# A nanobody interface on a bacterial chemotaxis protein

The starting design is a 121-residue nanobody (VHH) set against a largely helical surface of a bacterial chemotaxis protein, whose sequence here may represent a single domain. Every structure and every statement about binding below comes from computational prediction, not measurement.

Target: MVTEHRNELNERIDKIEAAYEYMLAYAAQGIESSVGTTQGQEVTAFLHDIETALDGLAGVVTAVAEAKNAEVVDTYRSFIDALETDALKTLGAVRLVLAQGSISSLLIDNLNASIHLRALLTDLFVFDEALK

Starting nanobody: QVQLVESGGGLVQAGGSLRLSCAASGRTFGILRTGWFRQAPGKEREFVAVVRTLSGSTDYAHSVKGRFTISRDNAKNTVYLQMNSLKPEDTAVYYCAVLKLDSTTGEWDYWGQGTQVTVSS

Here is the predicted structure of the unmutated complex.
């Protein structure tokens, strides 16, 4: 049975992964302007999903670690701080993109290449494996 | 770099069950999702099921909902497809595939060799 904190983490991860998968596909499409397009509406919605998922993410990760083994949370603190930093960098980049009047495939390709989101996802893979 | 090996296929009577396994080896870090696909003779490969590694969320083709269950063994880098209430139209070669974190296209990057499932009436 999945705990309440694990359920919350999974929902946030699902939003982040779904958005990342869509942005990979969007980057490959050669879109020059998102204005007035279905694809532009979708990529914007996914970027907002990332914003929602990142808000307080380090706290949710901490709660999951505490539920698993509260005695080791201090040992994990430096890693969780790194995860929080990666989430903040990702959020900053996402907000920069959302501030544009149009979101091209090239802009999303550059966002993907900046690797902030990939670093965050990598942190989550390491966390998941370490707590198994 | 990732090697996928399917197993568990075989011959089964209609109404029966099989459990397929997809074992991943090599550079398995960062598998975002693992999917099952199938291809019947003379037909295009079709999606069957997917499971996401971190969240555990799943999705299914309409034709298999309620009969097939995809699952992941967190400890073994293995994804299963439990196939119940099998029908002759489920006869196909079943393939697993993965999408990795470092993908550049968002398309399934690595594929297994396939395992044959044959459902007799």
């Amino acid at each position: 049975m999945v705990t309440e904190h694990r359920n919350e983490l999974n929902e946030r991860i699902d939003k982040i992964e779904a958005a990342y998968e869509y942005m990979l596909a969007y980057a490959a499409q050669g879109i020059e302007s998102s204005v007035g397009t279905t694809q532009g509406q979708e990529v914007t919605a996914f970027l907002h999903d990332i914003e929602t998922a990142l808000d307080g993410l380090a706290g949710v990760v901490t709660a999951v670690a505490e539920a698993k083994n509260a005695e080791v949370v201090d040992t994990y603190r430096s890693f969780i701080d790194a995860l929080e930093t990666d989430a903040l960098k990702t959020l900053g980049a996402v907000r920069l993109v959302l501030a544009q009047g149009s979101i091209s495939s090239l802009l999303i390709d550059n966002l993907n290449a900046s690797i902030h989101l990939r670093a965050l996802l990598t942190d989550l893979f390491v966390f998941d494996e370490a707590l198994k | 770099q990732v090697q996928l090996v399917e197993s568990g296929g075989g011959l089964v009577q209609a109404g029966g069950s099989l459990r397929l396994s997809c074992a991943a080896s090599g550079r398995t870090f960062g598998i975002l999702r693992t999917g099952w696909f199938r291809q019947a003779p003379g037909k295009e490969r079709e999606f069957v099921a997917v499971v996401r590694t971190l969240s555990g969320s799943t999705d299914y083709a309409h034709s298999v909902k309620g009969r097939f269950t995809i699952s992941r063994d967190n400890a073994k880098n293995t994804v299963y497809l439990q196939m119940n209430s099998l029908k002759p139209e489920d006869t196909a070669v079943y393939y697993c595939a993965v999408l990795k974190l470092d993908s550049t296209t968002g398309e399934w990057d690595y594929w297994g060799q396939g395992t044959q499932v044959t459902v007799s009436s």

Residues are numbered sequentially along each chain, without an antibody numbering scheme. The nanobody's F29 and L32 (CDR1), T53 and L54 (CDR2) and L101 (CDR3) cover a mostly nonpolar patch around target Y20 and F125. Beside it, nanobody R33 and R52 form salt bridges with target E21, while S55 and S57 hydrogen-bond to target N10 and D14, respectively. Substitutions are always in the nanobody, and each variant is made from and compared with the running best, initially the starting design.

## CDR3 and CDR2 around the nonpolar patch

D102E, in CDR3, is predicted to weaken binding. Both acidic side chains only graze target R118, so the extra length buys no salt bridge. Elsewhere, nanobody L32, L99 and L101 lose their packing with target E17, E21 and Y20, respectively, which may outweigh new contacts from R52 and S55.

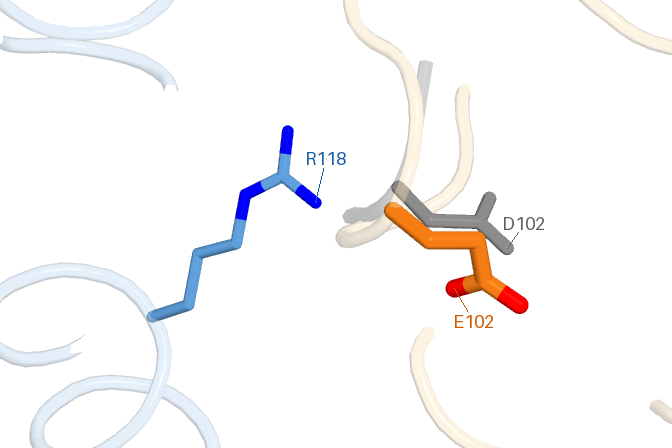
D102E near target R118, with the old side chain in gray, the new one in orange and target residues in blue. In every panel, a dashed line is a polar contact in that particular model; only those that persist from model to model count as bonds in the text.

With L101N, predicted affinity falls sharply. The leucine lies against target Y20, R118, L121 and T122, and its backbone hydrogen-bonds to Y20. The variant cannot be placed reliably, plausibly because a polar amide is costly to bury on this surface.

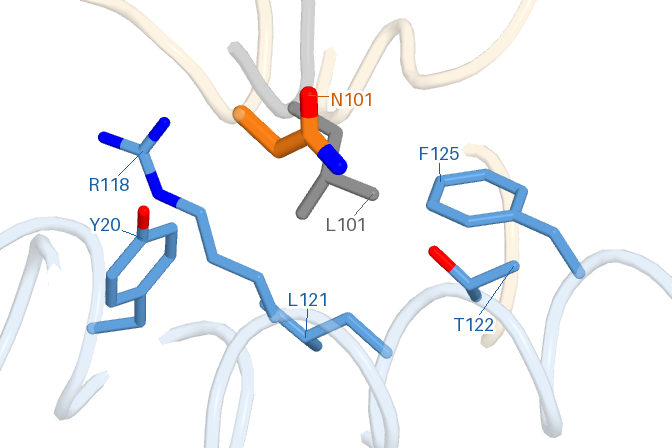
L101N with target Y20, R118, L121, T122 and F125.

L54F, in CDR2, is strongly disfavored by the calculation. Leucine nestles among target I13, L124, F125 and D128, whereas the phenylalanine variant finds no dependable binding mode. Both residues are hydrophobic, so shape is the likelier problem.

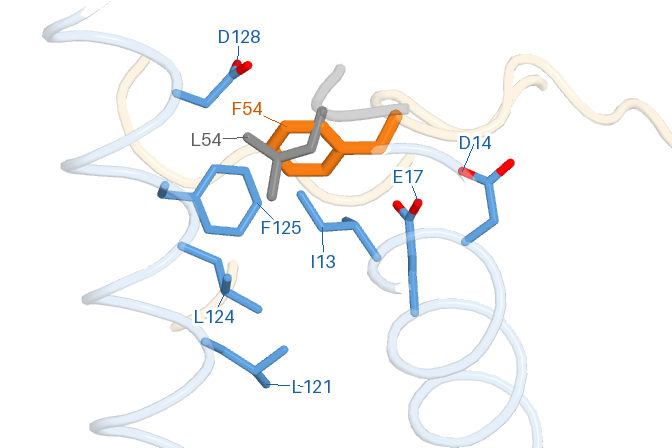
L54F among target I13, D14, E17, L121, L124, F125 and D128.

The combination of I31S in CDR1 and S57G in CDR2 is predicted to bind much worse, and its placement is uncertain. The isoleucine only brushes target F125, while the serine hydrogen-bonds to target D14. Glycine removes that hydroxyl and may loosen the loop, but the two effects cannot be separated.

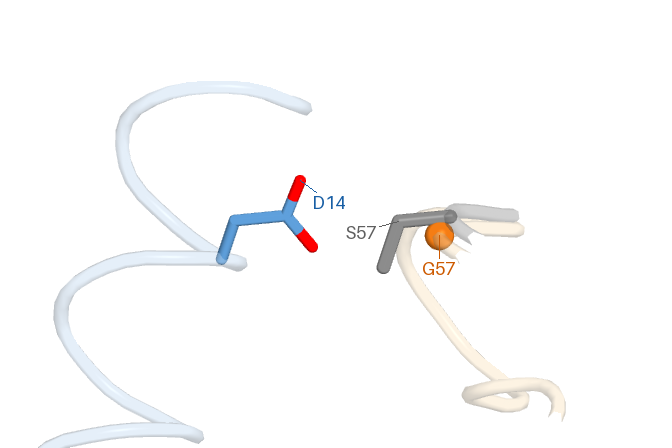
S57G beside target D14.

L54P lowers predicted affinity. Proline still meets target I13, F125 and D128 but no longer reaches L124. The R52 salt bridge to target E21 and the T53 contact with F125 also disappear, suggesting that the constrained backbone disturbs its CDR2 neighbors.

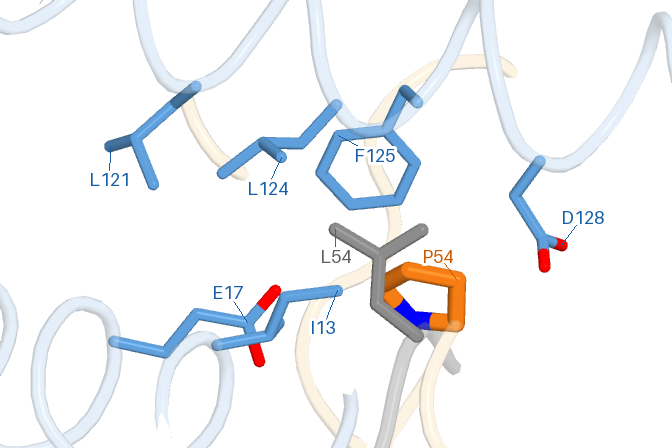
L54P with target I13, E17, L121, L124, F125 and D128.

## The flank of CDR3

W108Y leaves predicted binding essentially unchanged. Neither aromatic residue makes lasting contact with the target, and the substitution is not carried forward.

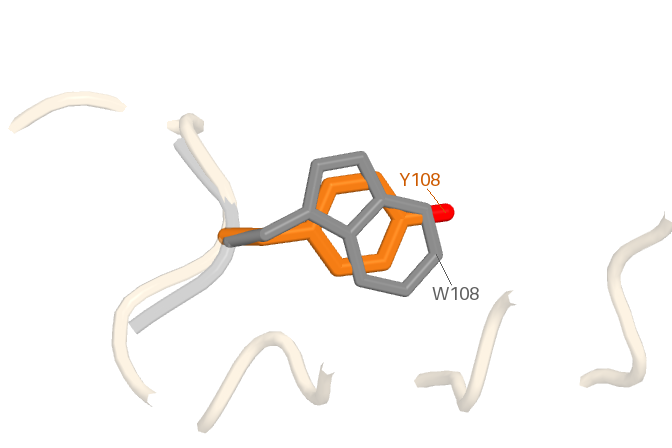
W108Y, with no target residue close enough to be drawn.

Together, S103E and G106W are disfavored by the calculation. The tryptophan reaches target A28, where glycine only skimmed L24, but position 103 loses its backbone hydrogen bond to target R118. Packing by nanobody L32, S55 and L99 also lapses, and the added contact apparently does not compensate.

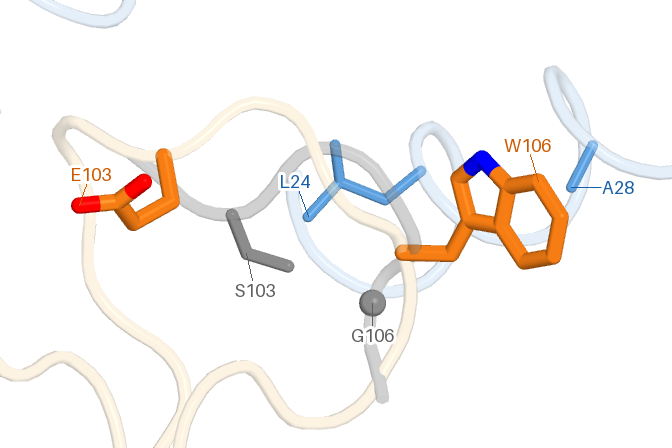
G106W and S103E, with target L24 and A28.

## Side chains around target F125 and L24

Pairing L32S in CDR1 with T105I in CDR3 is predicted to weaken binding greatly, leaving no trustworthy model of the complex. The leucine spans target E17, Y20 and F125, while the threonine is barely within reach of target L24 and A25. Lost packing at 32 is a reasonable explanation, though neither substitution is tested alone.

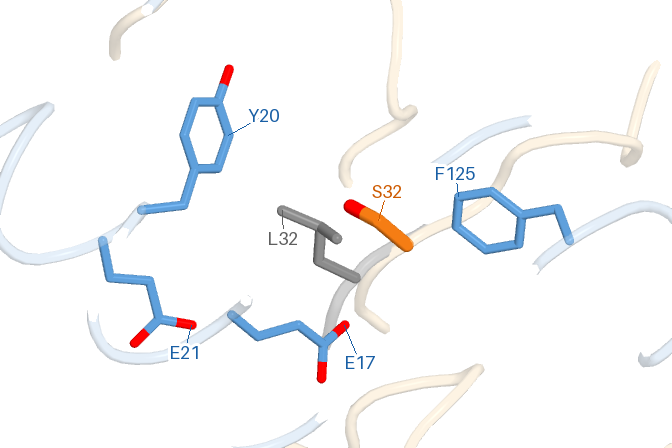
L32S with target E17, Y20, E21 and F125.

For L54Y with L101I, predicted affinity drops steeply and the orientation on the target is unresolved. Both original leucines sit in the nonpolar patch. Tyrosine may share the shape problem of phenylalanine at 54, so this variant says little about isoleucine at 101.

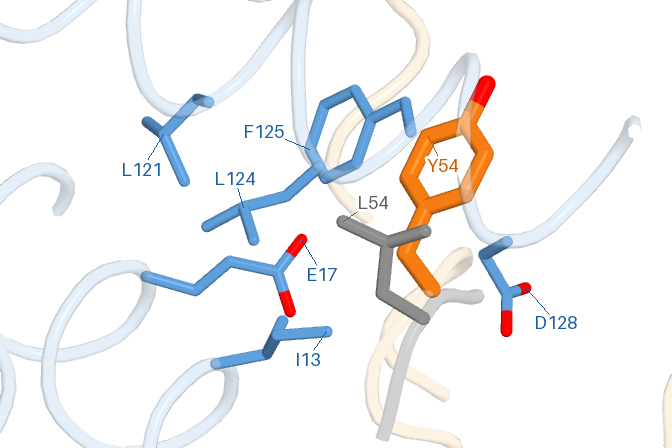
L54Y among target I13, E17, L121, L124, F125 and D128.

F29Y, in CDR1, is about neutral in the calculation. Phenylalanine rests on target T122, F125 and V126; tyrosine keeps F125, hydrogen-bonds to T122 and gives up V126. The polar gain seems to offset the lost packing, and F29 stays.

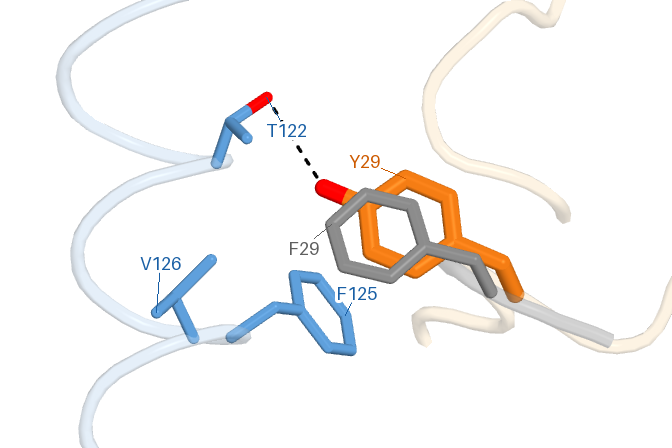
F29Y with target T122, F125 and V126.

G106F, in CDR3, is predicted to bind far worse. Glycine makes only glancing contact with target L24, and the variant has no reliable placement. The loop may prefer glycine's flexibility, but the contacts do not explain why the earlier variant with the larger tryptophan suffers less.

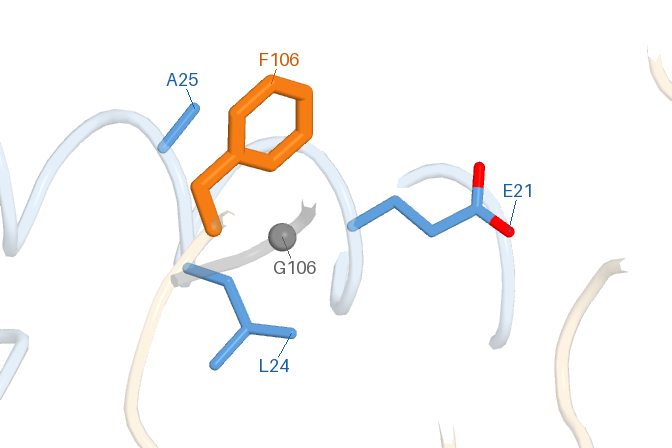
G106F near target E21, L24 and A25.

K100P together with L101M, both in CDR3, is predicted to strengthen binding, and this variant becomes the running best. Position 100 has no persistent target contact before or after. Methionine keeps the backbone hydrogen bond to target Y20 and the contacts with R118 and L121, while trading packing on Y20 and T122 for F125. Its flexible nonpolar chain may fit better, or proline may steady the loop; neither can be credited alone.

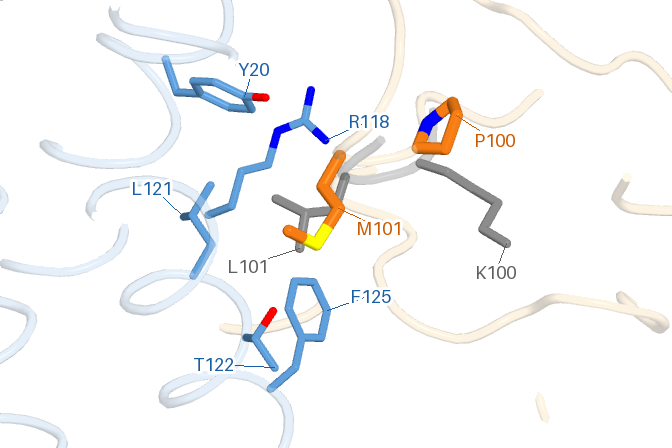
L101M and K100P, with target Y20, R118, L121, T122 and F125.

## Positions 33 and 54 along the acidic edge

R33W combined with L54H is heavily disfavored by the calculation, which yields no credible binding mode. In the running best, R33 pairs with target E21, and L54 now also touches target E17 and hydrogen-bonds through its backbone to target R6. The variant removes a positive charge and puts a polar ring in a nonpolar site, either of which could be responsible.

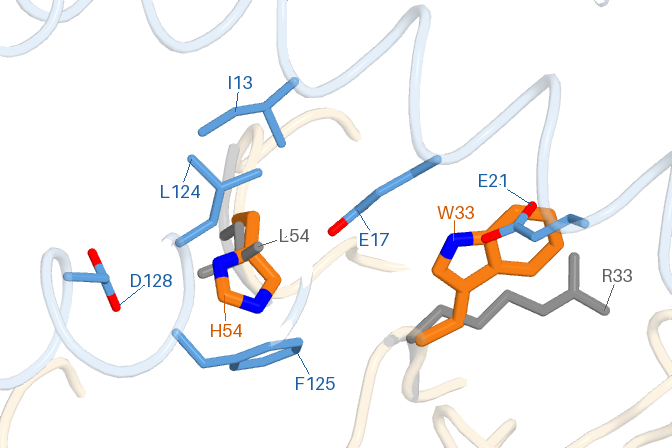
L54H and R33W, laid onto the earlier design's pose, with target I13, E17, E21, L124, F125 and D128.

L54S is predicted to weaken binding severely. Serine hydrogen-bonds to target E17 but loses all of the leucine's packing and the backbone bond to R6, while neighboring S55 loses its bond to target N10. With the phenylalanine and proline results, this suggests that the site needs both the nonpolar character and the shape of leucine.

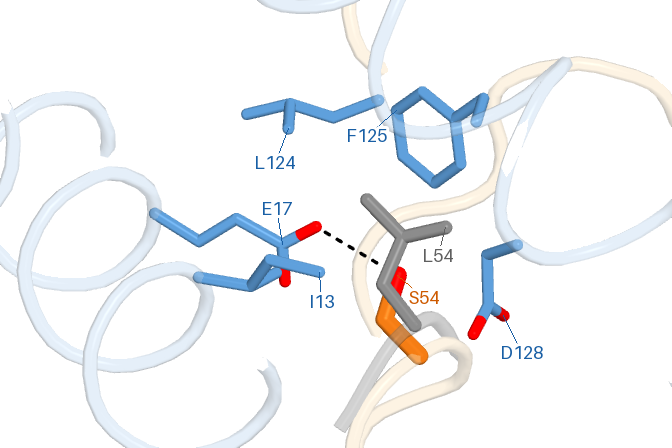
L54S with target I13, E17, L124, F125 and D128.

With R33K, in CDR1, predicted affinity rises substantially, and the variant takes over as the running best, retaining P100 and M101. Lysine lies against target E21 and forms a salt bridge with it, just as arginine does. Its smaller charged group may be easier to accommodate near nanobody R52, but the contacts themselves do not account for the gain.

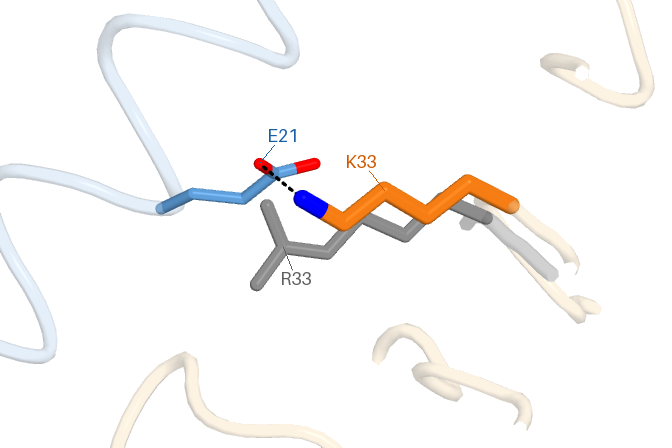
R33K beside target E21.

## CDR1 and the start of CDR3

G30L with L99Q is predicted to bind worse. Leucine at 30 settles against target F125, which glycine only grazed, and position 99 moves from target E21 to L24. The nanobody shifts: CDR2 gains contacts with target E17, but F29 loses T122 and F125, and L32 loses E17. The new packing appears to come at the expense of the existing fit, though either substitution could drive the shift.

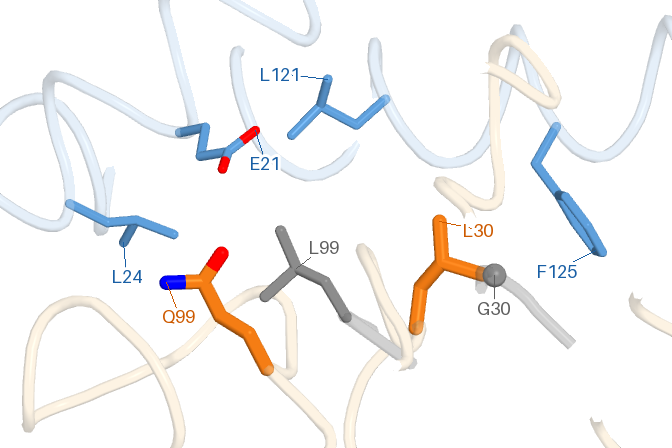
G30L and L99Q, with target E21, L24, L121 and F125.

I31F is strongly disfavored by the calculation. Isoleucine lightly touches target F125, and phenylalanine makes no sustained target contact, so the effect is probably indirect. Nanobody R52 loses the salt bridge to target E17 that it has in the running best, L54 switches its backbone hydrogen bond from target R6 to E17, and L32 loses E17. New packing by R52 and S55 seems not to make up for this.

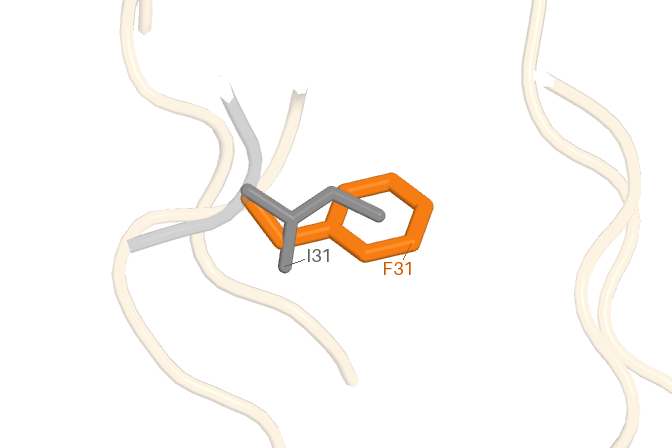
I31F, with the old binder laid onto the new pose and no target residue close enough to be drawn.

## The interface as a whole

The best design overall carries R33K, K100P and L101M. It is predicted to bind far better than the starting design, and its interface is modelled with confidence.

Final nanobody: QVQLVESGGGLVQAGGSLRLSCAASGRTFGILKTGWFRQAPGKEREFVAVVRTLSGSTDYAHSVKGRFTISRDNAKNTVYLQMNSLKPEDTAVYYCAVLPMDSTTGEWDYWGQGTQVTVSS

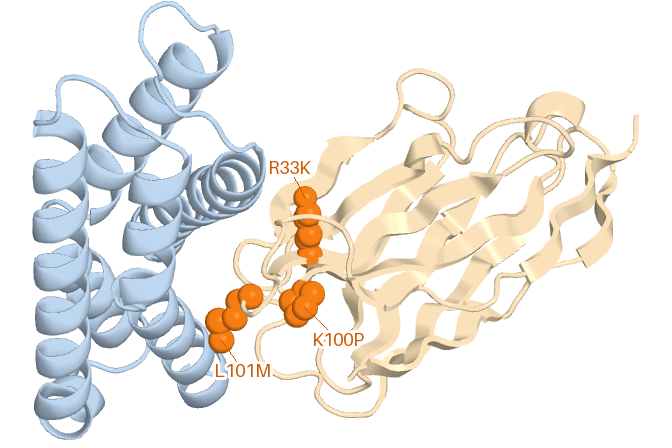
The whole final complex, with the target in pale blue, the nanobody in pale orange and side chains that differ from the start as orange spheres.

The predictions favor close nonpolar coverage of the surface around target Y20, L121, L124 and F125. The nanobody supplies this with leucine at 32 and 54, an aromatic residue at 29 (phenylalanine or tyrosine), and a nonpolar chain at 101, where methionine paired with P100 does best and the backbone bonds to target Y20.

Along the acidic edge, the favored design places positive charge at 33, preferably lysine, against target E21, with R52 bridging E17 and E21. The small polar S55 and S57 serve target N10 and D14.

The predictions argue against aromatic, polar or proline replacements of L54, asparagine at 101, glutamate at 102, and phenylalanine at 31 or 106. More generally, they disfavor changes that add a contact at the rim while loosening the packing and hydrogen bonds already in place.